# A helical minibinder on the strands and loops of YxjI

The binder covers a patch of β-strands and adjoining loops on YxjI, a protein from Leuconostoc. The surface is chemically mixed: aliphatic and aromatic side chains lie among serines, threonines and long, positively charged arginines.

Target sequence: MTKYYLRQRHSVDDGVNIVFDENFQASYLVSGRSGKKNDEIHVQDMSGAVLVRIQQTSFGMLPRFILKYRGHVVGSISLTFGHLGDIVYVRHLNWLISGNFIAGRYFITHNTKKLLSVKPDVRPDGIYNKLTITFDTQTPVHIAIAALLDIWGTKSNPLIKLKWLPGQGNQYELTS

Starting binder, 63 residues: SKVKRMQKRQFKLLIEAFEKNGLDDNAEELKKARDKLEKEGADYYTVFDTLFDFQEKLDEALQ

The binder meets this surface with its first and third helices. All structures and binding changes here come from a computational model that evaluates predicted interfaces, not from measurement. Each step mutates the template, the best design up to that point, and is compared with it.

## Gln55Trp/Leu58Met

With Gln55Trp/Leu58Met, in the third helix, the design is predicted to bind worse. In the template, Gln55 hydrogen-bonds to target Ser78 and Leu58 rests against target Leu62. The variant cannot be placed reliably. A bulky indole may fit poorly at a polar contact, but either mutation could be responsible.

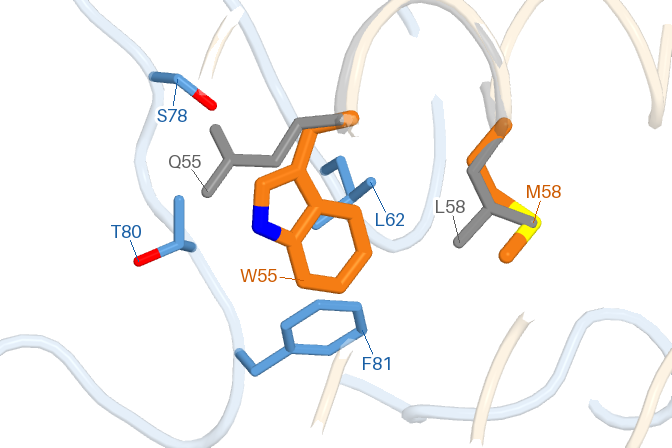
Gln55Trp/Leu58Met laid onto the template's pose, with old side chains gray, new ones orange, and target Leu62, Ser78, Thr80 and Phe81 blue. These views use one predicted model apiece and draw its polar contacts as dashes; only those that persist from model to model count as bonds in the text.

## Tyr44Phe

Tyr44Phe leaves predicted binding about the same. This third-helix tyrosine has no persistent partner, whereas phenylalanine reaches target Leu96. Elsewhere, binder Arg9 loses its salt bridge to target Asp86, which may offset the new contact. The template is unchanged.

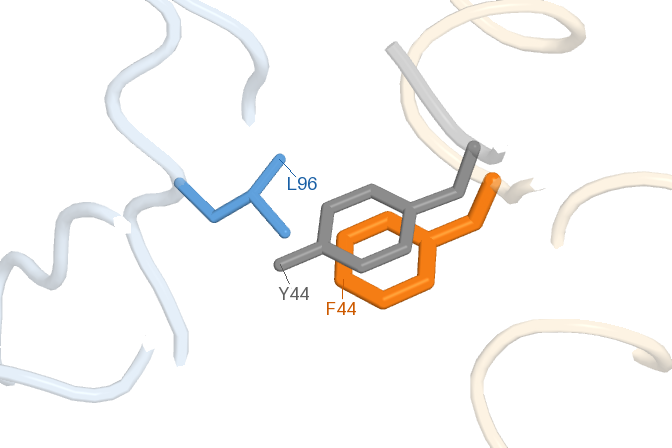
Tyr44Phe beside target Leu96.

## Glu56Arg/Leu62Arg

The Glu56Arg/Leu62Arg variant is a far poorer predicted binder. Binder Glu56 originally lies against target Arg64, while binder Leu62, at the end of the third helix, makes no consistent contact. No dependable complex emerges for the variant. Repulsion between the new Arg56 and target Arg64 is plausible, though the pair does not isolate it.

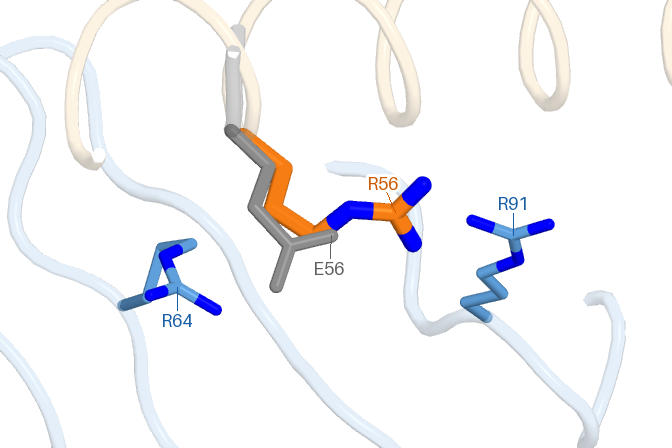
Glu56Arg with target Arg64 and Arg91.

## Asp49Ile/Phe52Glu

Asp49Ile/Phe52Glu is predicted to bind much worse. In the template's third helix, Asp49 forms a salt bridge with target Arg91, and Phe52 spreads over target Ser76, Ile77, Ser78, Tyr89 and Arg91. The variant's placement is uncertain, probably because it both removes an ion pair and puts a charge where a ring covered the strands.

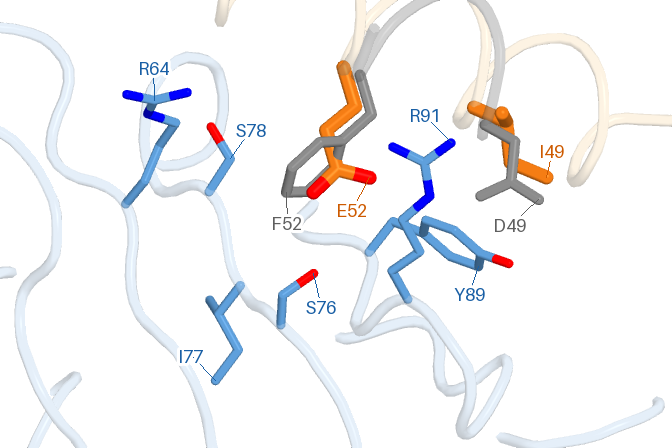
Asp49Ile/Phe52Glu among target Ser76, Ile77, Ser78, Tyr89 and Arg91.

## Arg9Lys/Glu56Leu

Arg9Lys/Glu56Leu makes little difference to predicted binding and is not kept. The first-helix salt bridge from Arg9 to target Asp86 dwindles to a glancing contact with lysine, while Leu56 lies against target Arg64 as glutamate did. The mutations may each be neutral, or they may cancel.

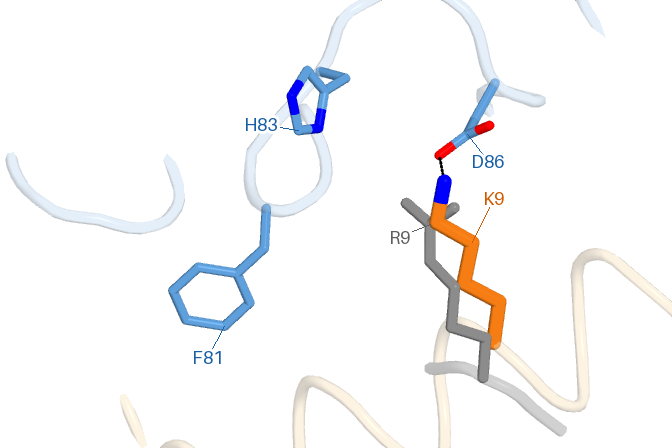
Arg9Lys near target Phe81, His83 and Asp86.

## Leu13Phe/Phe52Pro

Leu13Phe/Phe52Pro gives a much poorer predicted binder. Leu13, in the template's first helix, touches target Phe81, and Phe52 covers the strands; the variant has no trustworthy pose. Proline removes the ring and tends to disrupt helices, making it the likelier cause, although Phe13 may contribute.

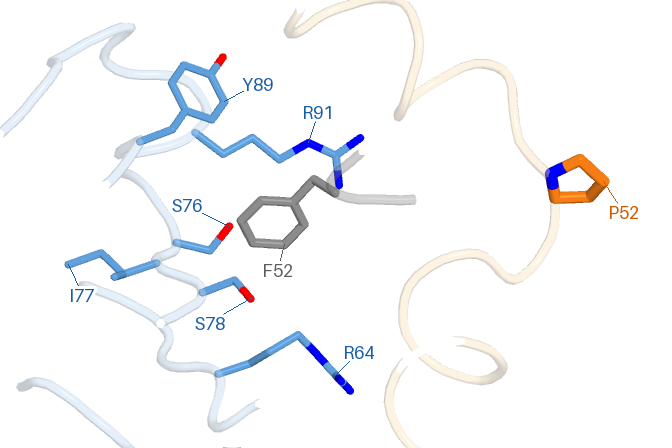
Phe52Pro laid onto the template's pose, facing target Ser76, Ile77, Ser78, Tyr89 and Arg91.

## Asp53Tyr/Asp59Ser

With Asp53Tyr/Asp59Ser, the design is predicted to bind about as well as the template, which stays in place. Third-helix Asp53 and Asp59 give up salt bridges to target Arg91 and Arg64, respectively. Tyr53 finds no regular partner, and Ser59 hydrogen-bonds to target Lys114. Because the binder adopts a different pose, this says little about the value of those bridges in the original one.

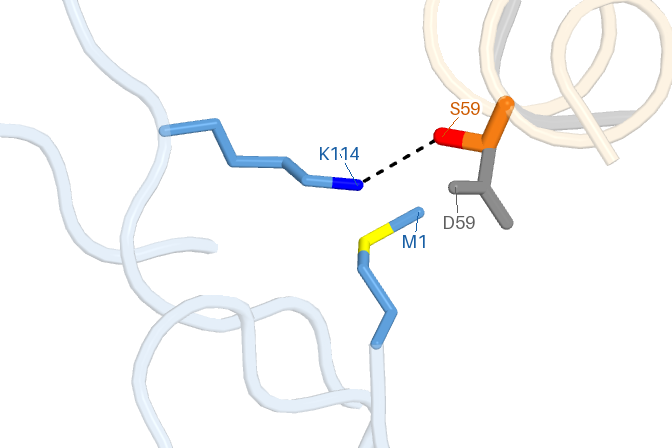
Asp59Ser near target Met1 and Lys114, with the old binder laid onto the new pose.

## Leu62Gln

Predicted binding is essentially unchanged by Leu62Gln. The binder's leucine has no lasting contact, and glutamine only grazes target Met61, suggesting a peripheral position. Binder Glu56 gains a salt bridge to target Arg64 without evident benefit, and the mutation is dropped.

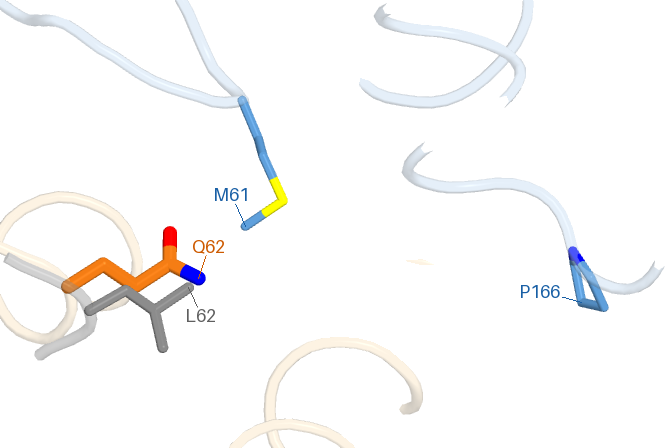
Leu62Gln with target Met61 and Pro166.

## Glu56Ile

Glu56Ile yields a better predicted binder and becomes the template. Like glutamate, isoleucine lies against target Arg64, but the binder shifts. Its Gln10 and Gln55 now reach target Phe81 and its Phe48 reaches target Ile87, while Asp59 loses packing against target Arg64 but keeps the salt bridge.

A compact, branched side chain may suit the hydrocarbon stem of arginine, or the gain may come from the adjusted fit. Leucine brought no gain here, but it came with Arg9Lys.

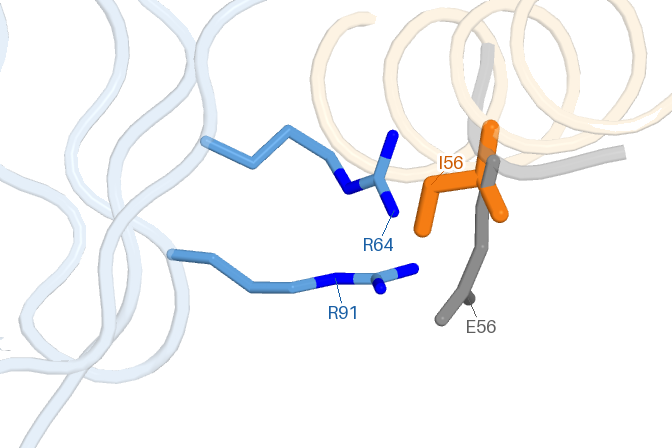
Glu56Ile beside target Arg64 and Arg91.

## Asp49Met/Asp59Leu

The Asp49Met/Asp59Leu variant is predicted to bind far worse. In the template, Asp49 holds target Arg91 through a salt bridge and a backbone hydrogen bond, while Asp59 pairs with target Arg64 and touches target Leu62. Neither new side chain can pair with a charge, and no reliable arrangement is found. Both variants lacking Asp49 fare badly, which implicates it without isolating it.

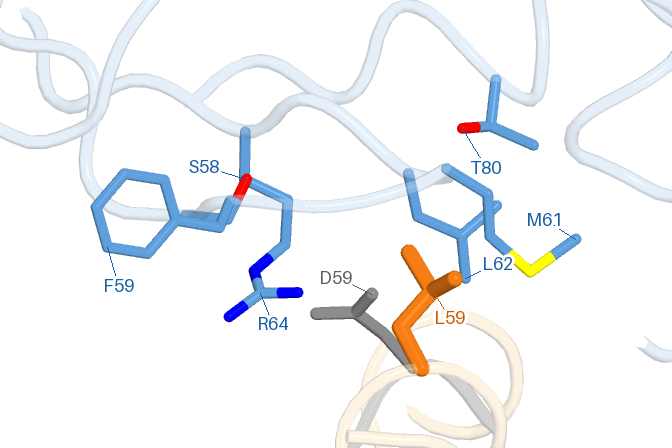
Asp59Leu laid onto the template's pose, near target Ser58, Phe59, Leu62 and Arg64.

## Ile56Tyr

Ile56Tyr produces a far poorer predicted binder. Isoleucine sits against target Arg64, whereas the tyrosine variant has no well-defined position on the target. Since glutamate, leucine and isoleucine are all accommodated, the large, rigid ring may simply lack room.

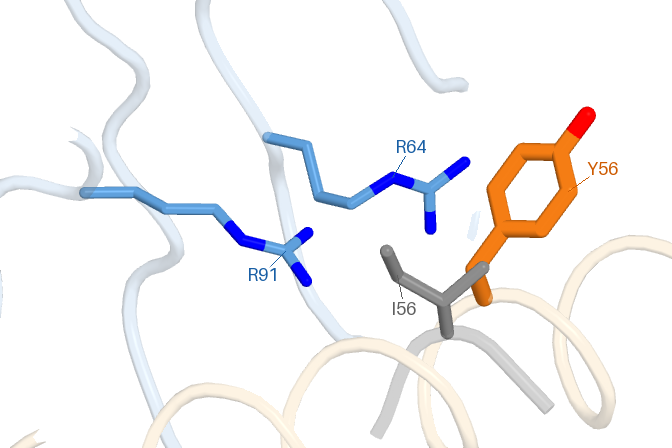
Ile56Tyr with target Arg64 and Arg91.

## Val3Tyr/Asp59Gln

Val3Tyr/Asp59Gln is predicted to bind better, and both mutations are carried forward. In the first helix, Tyr3 keeps valine's contact with target Ile87, extends to Leu96 and hydrogen-bonds to Thr109. Gln59 replaces the salt bridge to target Arg64 with a hydrogen bond, stays against target Leu62, bonds to its backbone and touches target Ser58.

The pose shifts, and binder Leu62 loses a contact with target Met61. Both new side chains reach farther than the old ones, so neither can be credited alone.

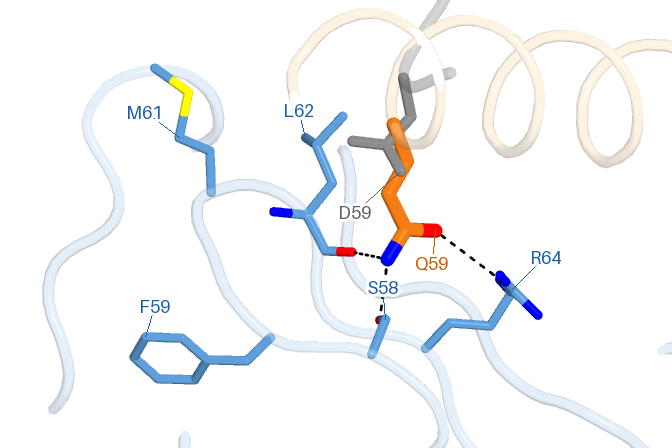
Asp59Gln among target Ser58, Phe59, Met61, Leu62 and Arg64.

## Met6Phe

Met6Phe is neither a better nor a poorer predicted binder, so methionine stays. This first-helix residue touches target Ile87, and phenylalanine adds target Thr80 and Asp86. As the binder shifts, its Gln10 moves a hydrogen bond from the backbone of target Ile87 to that of Phe81, Gln55 trades target Thr80 for Leu62, and Asp49 leaves target Tyr89. Gains and losses appear to balance.

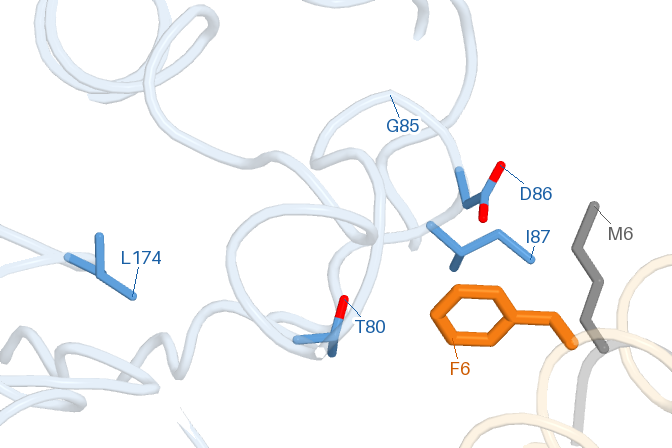
Met6Phe near target Thr80, Asp86 and Ile87.

## Tyr3Gln

With Tyr3Gln, the design is predicted to bind much worse. Tyrosine spans target Ile87 and Leu96 and bonds to Thr109, while glutamine merely brushes Leu96. New contacts from binder Gln59 to the backbone of target Phe59, and from binder Leu62 to target Met61, do not compensate. Since valine also covered Ile87, nonpolar surface seems important here.

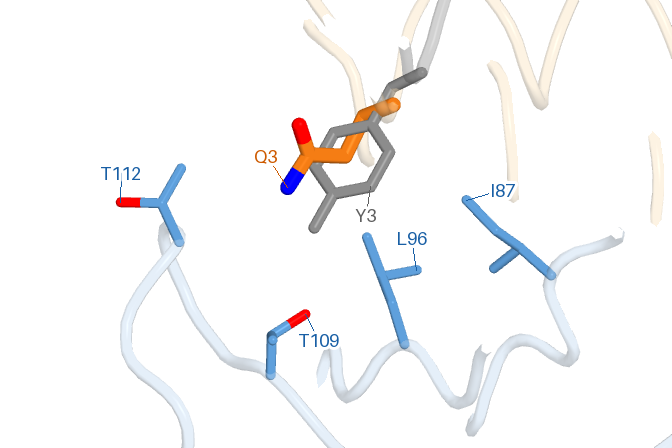
Tyr3Gln with target Ile87, Leu96 and Thr109.

## Tyr44Ile

Tyr44Ile makes a better predicted binder and is adopted. Where tyrosine had no stable contact, isoleucine settles against target Leu96. Binder Tyr45 also gains target His110, though Gln10 loses target Phe81. Phenylalanine reached Leu96 without benefit in an earlier template, so the smaller aliphatic shape, or the changed surroundings, may matter more than the contact alone.

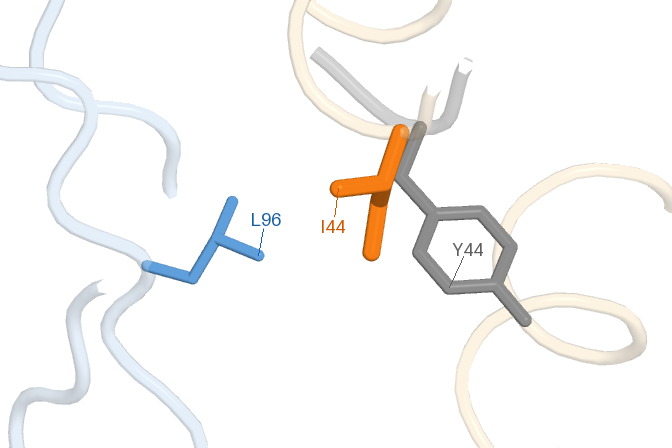
Tyr44Ile beside target Leu96.

## Phe48Trp

Phe48Trp is predicted to bind worse and is not retained. Either ring at this third-helix position contacts target Ile87, Tyr89 and Leu96, so the local contacts do not explain the result. Binder Leu13 does lose target Phe81, perhaps because the larger ring disturbs how the first helix sits.

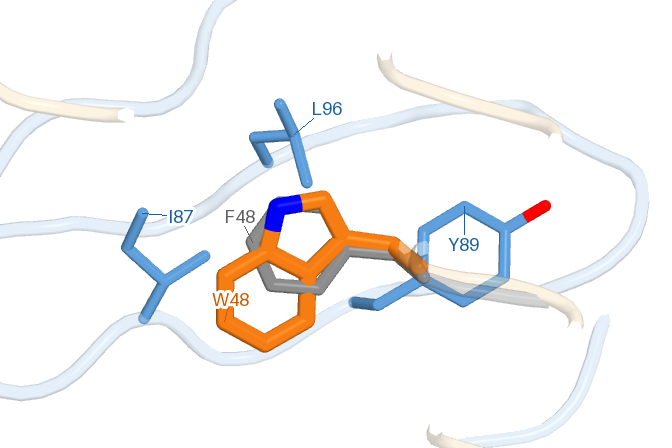
Phe48Trp against target Ile87, Tyr89 and Leu96.

## What YxjI asks of a binder

The best design of the series carries Val3Tyr/Tyr44Ile/Glu56Ile/Asp59Gln. It is predicted to bind far better than the start, and its interface is modelled with confidence.

Final binder: SKYKRMQKRQFKLLIEAFEKNGLDDNAEELKKARDKLEKEGADIYTVFDTLFDFQIKLQEALQ

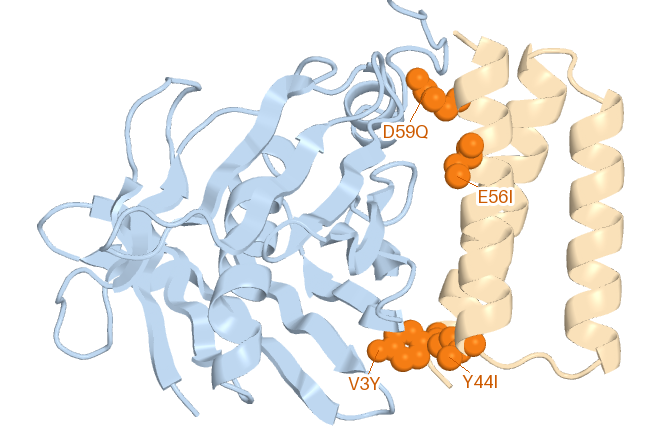
The final complex, with the target pale blue, the binder pale orange and the side chains that differ from the start as orange spheres.

The predictions favor nonpolar cover over the target's strands. Binder Phe52 lies across target Ser76 to Ser78, Tyr89 and Arg91. Binder Tyr3, Ile44, Tyr45 and Phe48 gather around target Leu96, with Tyr3 also covering target Ile87 and bonding to Thr109. In the loops, target Phe81 is met by binder Leu13, Leu14 and Ala17, and target Leu62 by binder Leu58.

The target's arginines take different partners in the favored design. Arg91 pairs with the binder's acidic Asp49 and Asp53, whereas Arg64 is flanked by aliphatic Ile56 and neutral, polar Gln59. Binder Gln55 supplies a hydrogen bond to target Ser78.

Single mutations indicate that the predictions disfavor glutamine at binder position 3, tyrosine at 56 and tryptophan at 48. Paired mutations argue, less directly, against a charge or proline at 52, a nonpolar residue at 49, tryptophan at 55 and a positive charge at 56. Overall, the predictions favor side chains matched to each site in size and polarity, since extra bulk or an added contact does not reliably help.